# Side chain by side chain: a minibinder for a SLAP domain protein

The target was a SLAP domain-containing protein from Terrilactibacillus.

Target sequence: MYLFLIIEGCDDLQQLFFESSWDKTICVKDRQMIHDTYMKTKNDDNTIHFVPLWQALNHNESLLVTVLVHNFSEKRLTFDHKVIKYFEDRKQMAEYVFHLPTLVVEAKTSMPWTFIFPKESVDENAKLENGYLGF

Starting binder sequence: SREEARRLFREFKRFMRELREILREQPQVVHAMSAERHKDFIQQTKDNADLLIAILREQGDDAEIQRMVRETREDFEKAKKLAEEINAMPEQ

Modelled complex:
């Protein structure tokens, strides 16, 4: 553990955190993919943004957009009535207001999360490929 | 060893209890799974239960082992049933 901190450098205080429901439900393949993405993208300027991981549909045909949420800032990030938009090729294909009390992203913390857009909120012309999120 | 098998049994039982509690308190975690991910989640949980059962049966076939095997199977079936029930409900 201490050796990893030295290798990663003392100047990089960012950490990858899995919320408990993620810890209990995520398969090994997806955990590895998320960790690899975190390692590639964990160094950025003091900002908050989403790194796309994958998209899918659930049994209700709602759009699932799984991202790594980076909080590079010094402030806790919460999602209380937050508008989040889904884009493909710079075109907004969905927008939804999220209230996610279990998603609390501490300062200097990255967390994976899946945002669920109801089927009716998604533009019917969406390809559901190479999508990304923004505020 | 038998002591190690009992330890794995207790850890699995705790994990399954915590999983069911999460599924009840946060049913959206199931709705956040694609159809494929839901299937894989159930299969992985089943595989872990089956592996534990195999480990337990290697230690014997007495009443204690039979009880632990039965409880392991029951814990998996409870979680599977709960996840399937949630998956059939309207999402929030």
């Amino acid at each position: 553990m201490y050796l990893f901190l030295i290798i990663e450098g003392c100047d990089d205080l960012q950490q990858l955190f899995f919320e408990s429901s993620w810890d209990k439900t995520i398969c090994v393949k997806d955990r590895q993919m998320i960790h690899d993405t975190y390692m590639k993208t964990k160094n950025d300027d003091n900002t908050i943004h989403f790194v796309p991981l994958w998209q899918a549909l659930n049994h209700n045909e709602s759009l699932l957009v799984t991202v790594l949420v980076h909080n590079f800032s010094e402030k806790r990030l919460t999602f209380d009535h937050k508008v989040i938009k889904y884009f493909e090729d710079r075109k907004q294909m969905a927008e939804y207001v999220f209230h996610l009390p279990t998603l609390v992203v501490e300062a200097k913390t990255s967390m994976p999360w899946t945002f669920i857009f109801p089927k009716e909120s998604v533009d019917e012309n969406a390809k559901l490929e190479n999508g990304y999120l923004g505020f | 060893s038998r002591e190690e098998a009992r330890r794995l049994f207790r850890e699995f039982k705790r994990f399954m209890r915590e999983l069911r509690e999460i599924l009840r308190e946060q049913p959206q975690v199931v709705h956040a799974m694609s159809a494929e991910r839901h299937k894989d989640f159930i299969q992985q949980t089943k595989d872990n239960a089956d592996l534990l059962i195999a480990i337990l049966r290697e230690q014997g076939d007495d009443a204690e082992i039979q009880r632990m095997v039965r409880e392991t199977r029951e814990d998996f079936e409870k979680a599977k049933k709960l996840a399937e029930e949630i998956n059939a409900m309207p999402e929030q």

Every structure here was modelled, and every effect on binding was predicted from those models rather than measured.

## The first helix and its loop

The first trial was E18N+I22V. The binder's Glu18 lay against target Lys24 and formed a salt bridge with it, while binder Ile22 rested on target Ser20, Ser21 and Lys24. The predicted outcome was a large loss of binding, with no reliable placement on the target. Neutral asparagine cannot keep a salt bridge, a plausible cause, though this trial could not separate the replacements.

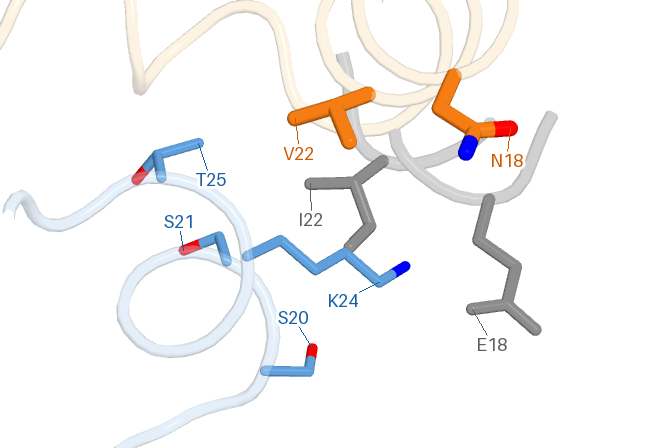
E18N+I22V near target Ser20, Ser21, Lys24 and Thr25, with old side chains gray, new ones orange and target residues blue. Dashes in these pictures mark polar contacts in a single prediction; a bond that most other predictions lack is treated as absent in the text.

Next came F15Y+Q26P. Binder Phe15 leaned on target Lys24, and binder Gln26 only grazed target Glu19, Ser21 and Thr102. Applied to the baseline, still the starting design, the pair strongly disfavored predicted binding. No convincing complex emerged. The added hydroxyl may have fitted poorly, or proline may have constrained the loop.

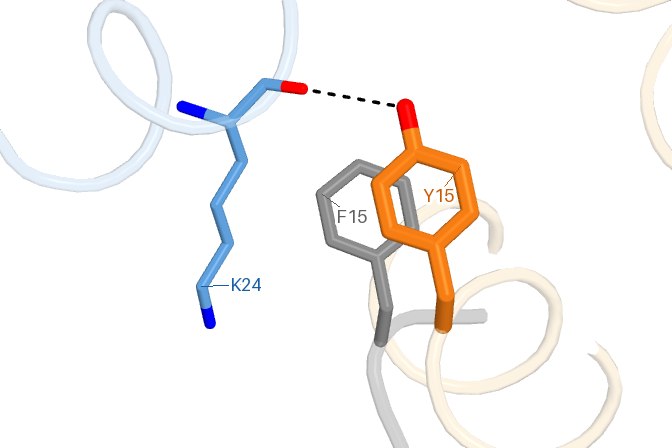
F15Y beside target Lys24.

## The second helix and its neighbors

A32Y replaced a small second-helix residue that sat against target Thr114. With it, the binder was expected to bind far less tightly, and its position became uncertain. Most likely, a space that suited a methyl group had no room for an aromatic ring.

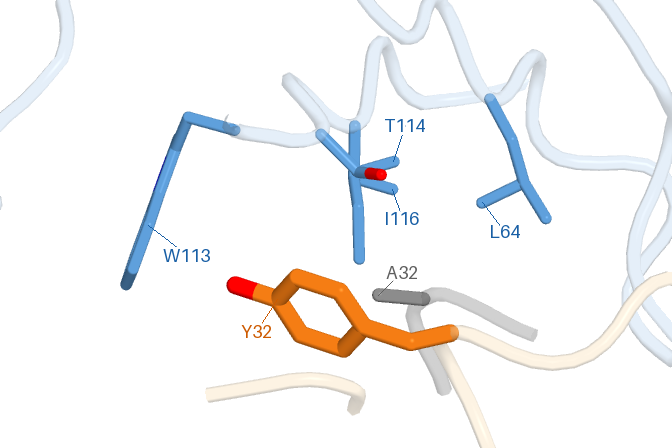
A32Y among target Leu64, Trp113, Thr114 and Ile116.

V29I added a carbon to a binder valine that touched target Ser21. Edited this way, the binder was predicted to bind less strongly. Ile29 reached target Thr25 as well as Ser21, and hydrogen bonds appeared from binder Gln26 to target Ser21 and between the backbones of binder Ala35 and target Leu57. However, binder Met33 lost its contact with Thr25, perhaps crowded out by the larger residue.

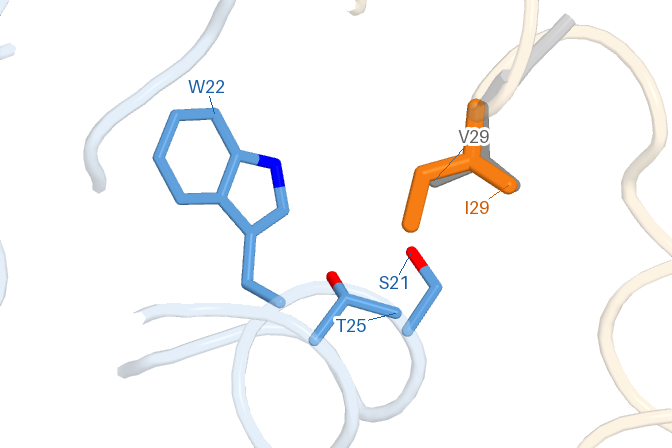
V29I near target Ser21, Trp22 and Thr25.

I22V was then tried alone, trimming the first-helix residue that met target Ser20, Ser21 and Lys24. Carrying it, the binder improved in predicted binding and became the baseline. Val22 kept the serines and let go of Lys24. Binder Gln26 gained a hydrogen bond to target Ser20, while binder Arg37 formed a salt bridge with target Asp30 and settled against target Trp54. The smaller side chain may have let the binder seat better. This also pointed to E18N as the problem in the first trial.

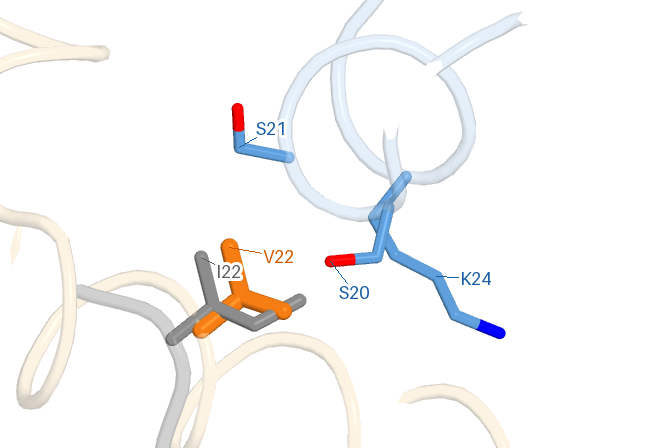
I22V facing target Ser20, Ser21 and Lys24.

H31S+F41Y changed binder His31, which had a backbone hydrogen bond to target Asn58, and third-helix Phe41, which covered target Thr25. The variant's predicted affinity decreased sharply, leaving no dependable structure to inspect. Serine might have weakened the helix, or tyrosine's hydroxyl might have been awkward to bury.

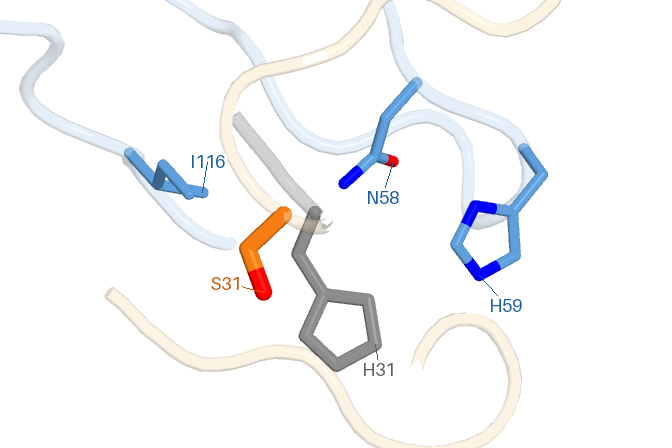
H31S near target Asn58, His59 and Ile116.

## The loops and the helices around them

E18N+E91L replaced two binder glutamates. Glu18 paired with target Lys24, and Glu91, in the C-terminal tail, hydrogen-bonded to target Asn58, Asn60 and Ser62. The computed outcome was a large loss of binding, without a trustworthy bound arrangement. Both replacements were suspect, since asparagine lacks the charge and leucine's side chain cannot form hydrogen bonds.

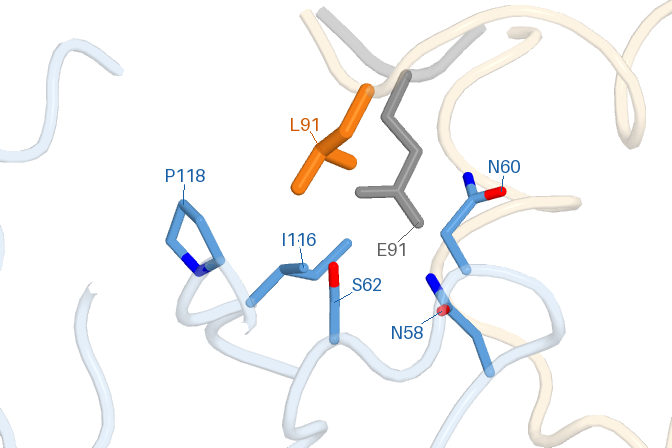
E91L near target Asn58, Asn60, Ser62, Ile116 and Pro118.

Q26H+H31W followed. Binder Gln26 by now hydrogen-bonded to target Glu19 and Ser20 and touched Thr102, while binder His31 had its backbone bond to target Asn58. Applied to the baseline, the pair favored binding in the model, and both replacements were carried forward. His26 rested on target Ser21 instead, Trp31 kept the backbone bond, and binder Glu18 retained only its salt bridge to target Lys24. These contacts did not explain the gain or reveal which replacement produced it.

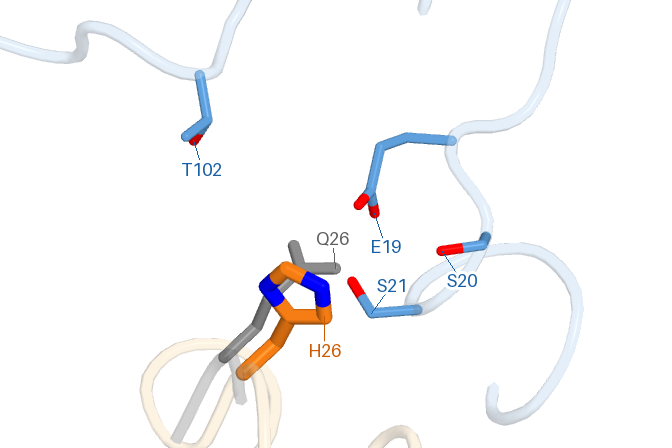
Q26H among target Glu19, Ser20, Ser21 and Thr102.

E18R+V29P altered that salt-bridging glutamate and binder Val29, which lay against target Ser21 and Thr25. With these replacements, the binder was expected to bind much less tightly, and it could not be placed with confidence. Arginine probably repelled the target's lysine, and proline may have disturbed the second helix.

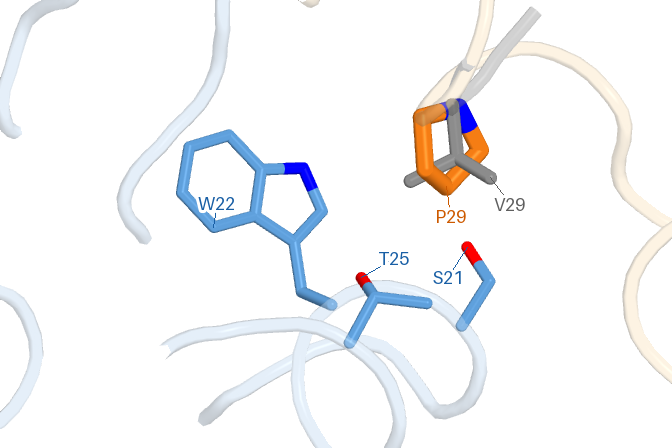
V29P near target Ser21, Trp22 and Thr25.

H26E+I55Y changed binder His26, on target Ser21, and third-helix Ile55, which had no consistent target contact. So edited, the binder was predicted to bind less strongly. Glu26 hydrogen-bonded to target Ser21 and touched Thr102, but brought its negative charge close to target Glu19. Tyr55 found no lasting partner. Although binder Glu18 and Gln28 gained packing, binder Leu19 lost target Lys24, and binder Arg37 lost target Asp30 and Trp54. Charge repulsion was a reasonable, if unproven, explanation.

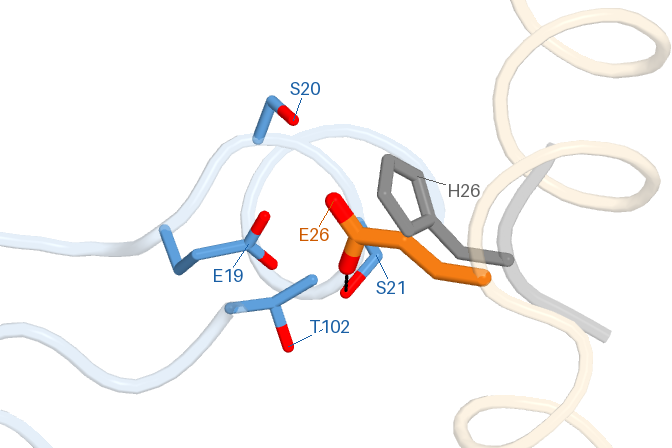
H26E among target Glu19, Ser20, Ser21 and Thr102.

## The third helix, fourth helix and tail

M33L+Q44M replaced binder Met33, a loop residue on target Thr25, and third-helix Gln44, which touched target Cys27 and hydrogen-bonded to the backbone of target Ile26 and Val28. Carrying both, the binder was severely impaired in predicted binding. It shifted on the target: Leu33 merely brushed target Asn58, His59 and Leu64, and Met44 had no stable contact. New backbone bonds formed to target Leu57 and Asn60, but binder Phe15, Glu18 and Leu19 all left target Lys24. The original pair may have helped hold the binder in register.

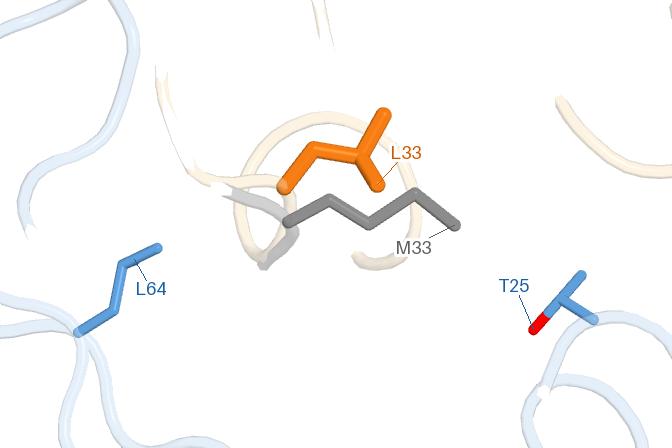
M33L with target Thr25 and Leu64.

N87I+E91D involved fourth-helix Asn87, which lay against target His59 and had a backbone hydrogen bond to it, and binder Glu91, bonded to target Asn58, Asn60 and Ser62. The predicted outcome was a large loss of binding. Asp91 kept the same partners, while Ile87 still touched His59 but lacked the hydrogen bond. That bond may have mattered, though so modest a change hardly explained the size of the drop.

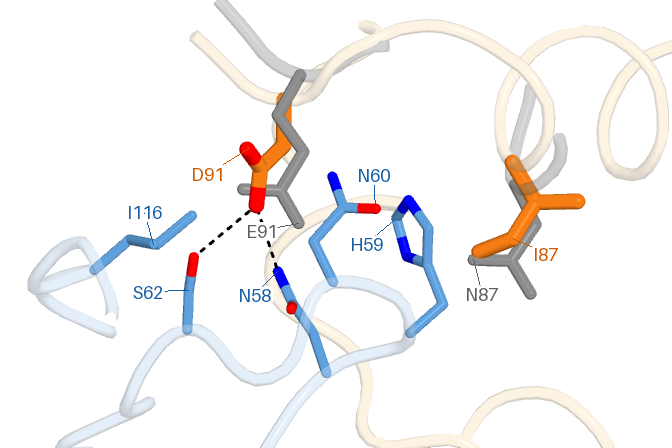
N87I+E91D near target Asn58, His59, Asn60, Ser62 and Ile116.

A32L+E91A enlarged the binder alanine on target Thr114 and cut back the glutamate serving target Asn58, Asn60 and Ser62. Applied to the baseline, it heavily disfavored modelled binding, and no credible complex resulted. Leucine may have crowded position 32, as tyrosine seemed to, while alanine offered no polar side chain at 91.

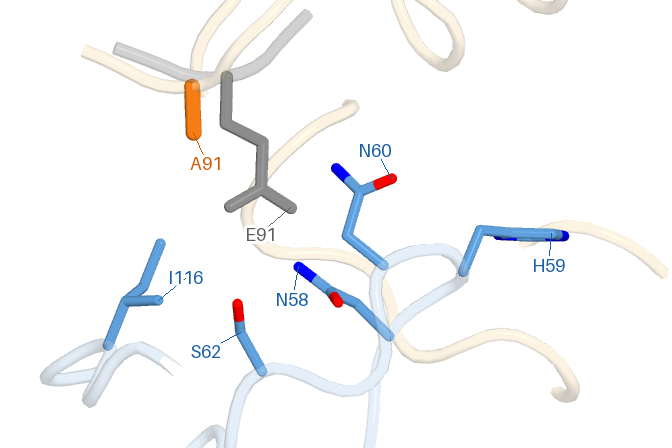
E91A near target Asn58, His59, Asn60, Ser62 and Ile116.

F41K+E91Q replaced the binder's ring on target Thr25 and neutralized the same tail glutamate. With this pair, the binder was expected to bind far less tightly. Lys41 made no persistent contact, and Gln91 held target Asn58 and Ser62 but not Asn60. The first helix also lost its grip on target Lys24. Losing either the aromatic packing or the tail's charge could have loosened the wider interface.

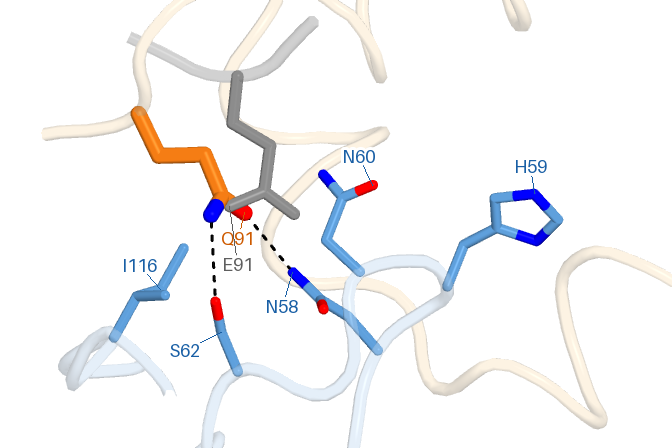
E91Q near target Asn58, His59, Asn60, Ser62 and Ile116.

## Around target Lys24 and His59

F15I+N87S changed the binder's Phe15, on target Lys24, and Asn87, on target His59. With those replacements made, the binder was predicted to bind much less strongly, and its placement was unresolved. Isoleucine lacks a flat face to lay along the lysine, and serine may have been too short for the histidine.

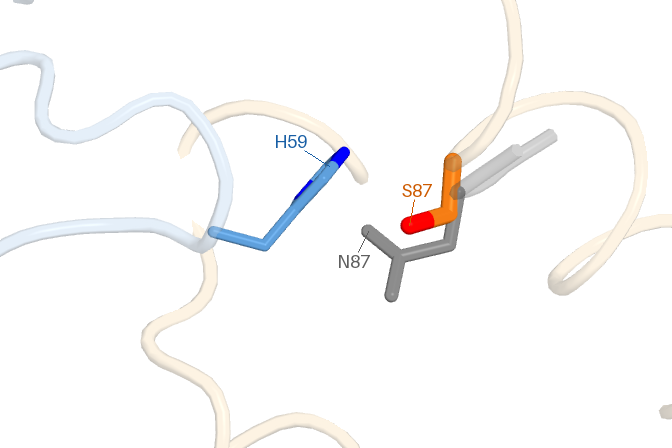
N87S beside target His59.

L19W+W31Y altered binder Leu19, another neighbor of target Lys24, and binder Trp31, with its backbone bond to target Asn58. Carrying them, the binder was greatly impaired in computed binding. No reliable structure showed why, although tryptophan may have been too bulky beside the lysine.

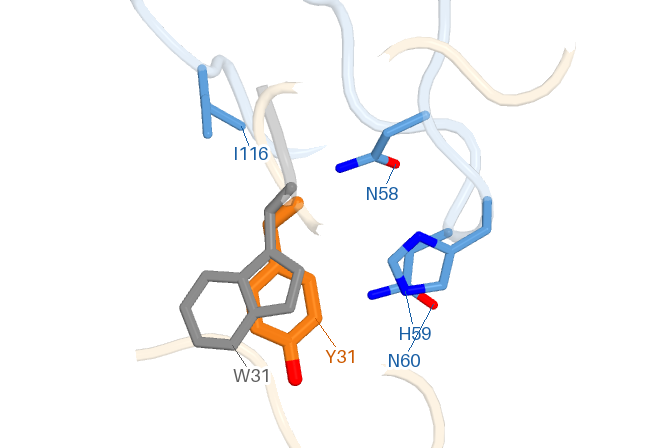
W31Y near target Asn58, His59, Asn60 and Ile116.

N87L+E91S returned to the binder residues bonded to target His59 and to target Asn58, Asn60 and Ser62. The variant's predicted affinity decreased steeply. Leu87 touched His59 without a hydrogen bond, and Ser91 scarcely reached Asn60. Binder Glu18 regained packing on target Lys24, but binder Gln44 lost its bonds to the target backbone. This polar patch seemed to need both reach and hydrogen-bonding groups.

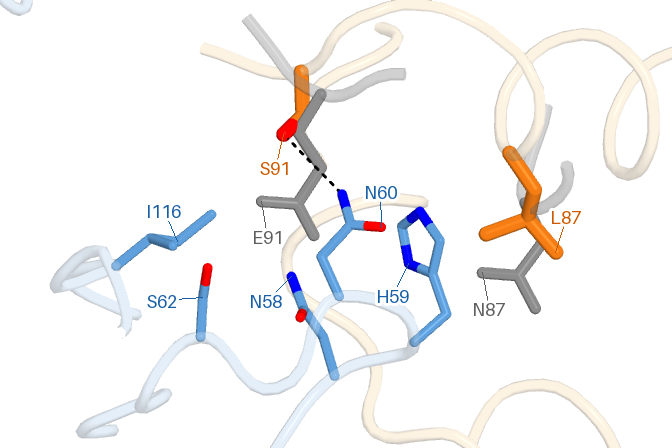
N87L+E91S near target Asn58, His59, Asn60, Ser62 and Ile116.

## The first helix and the loop facing target Glu19

F9H+H26Q changed first-helix Phe9, which had no regular target contact, and restored glutamine in place of binder His26, which rested on target Ser21. The predicted outcome was a gain in binding, and the variant became the baseline. Gln26 hydrogen-bonded to target Glu19 and Ser20 and touched Ser21 and Thr102, while His9 made no steady contact. A neutral amide can donate a hydrogen bond to Glu19 where glutamate would be repelled, making Gln26 the likelier contributor, though an indirect effect of F9H remained possible.

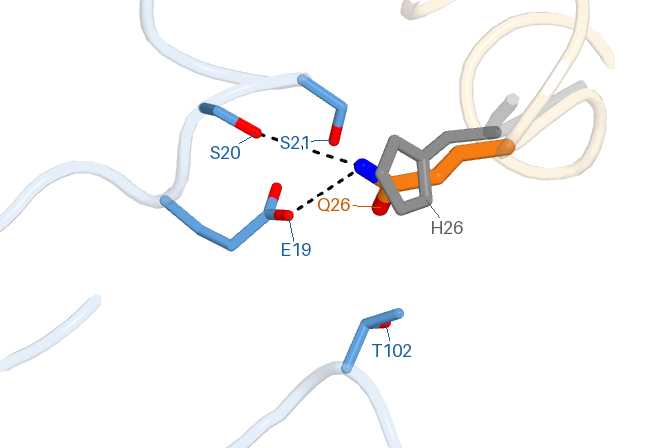
H26Q among target Glu19, Ser20, Ser21 and Thr102.

## The interface as a whole

That last variant was the best overall. It differed from the start by F9H+I22V+H31W and was predicted to bind far better.

Final binder sequence: SREEARRLHREFKRFMRELREVLREQPQVVWAMSAERHKDFIQQTKDNADLLIAILREQGDDAEIQRMVRETREDFEKAKKLAEEINAMPEQ

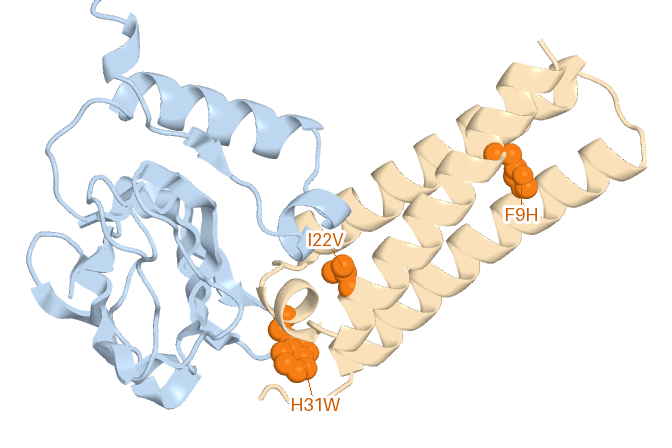
The final complex, with the target pale blue, the binder pale orange and the side chains of F9H+I22V+H31W as orange spheres.

The predictions favored a binder that surrounded target Lys24 with hydrophobic Phe15 and Leu19 and a negative Glu18, and covered target Thr25 with Val29, Met33 and Phe41. Around these, they favored matched polar groups: binder Gln26 for target Glu19 and Ser20, binder Arg37 for target Asp30, binder Gln44 for the target backbone, binder Asn87 for target His59, and the long, acidic binder Glu91 for target Asn58, Asn60 and Ser62. Tryptophan was compatible with the backbone bond at binder position 31. These preferences came from modelled contacts and paired replacements, so their individual weights remained uncertain.

The clearest evidence concerned size: single replacements favored valine over isoleucine at binder positions 22 and 29, and alanine over tyrosine at 32. The predictions argued against extra bulk there and, more tentatively, against a negative charge at 26, removing the negative charge at 18, or trading the polar residues at 44, 87 and 91 for hydrophobic ones.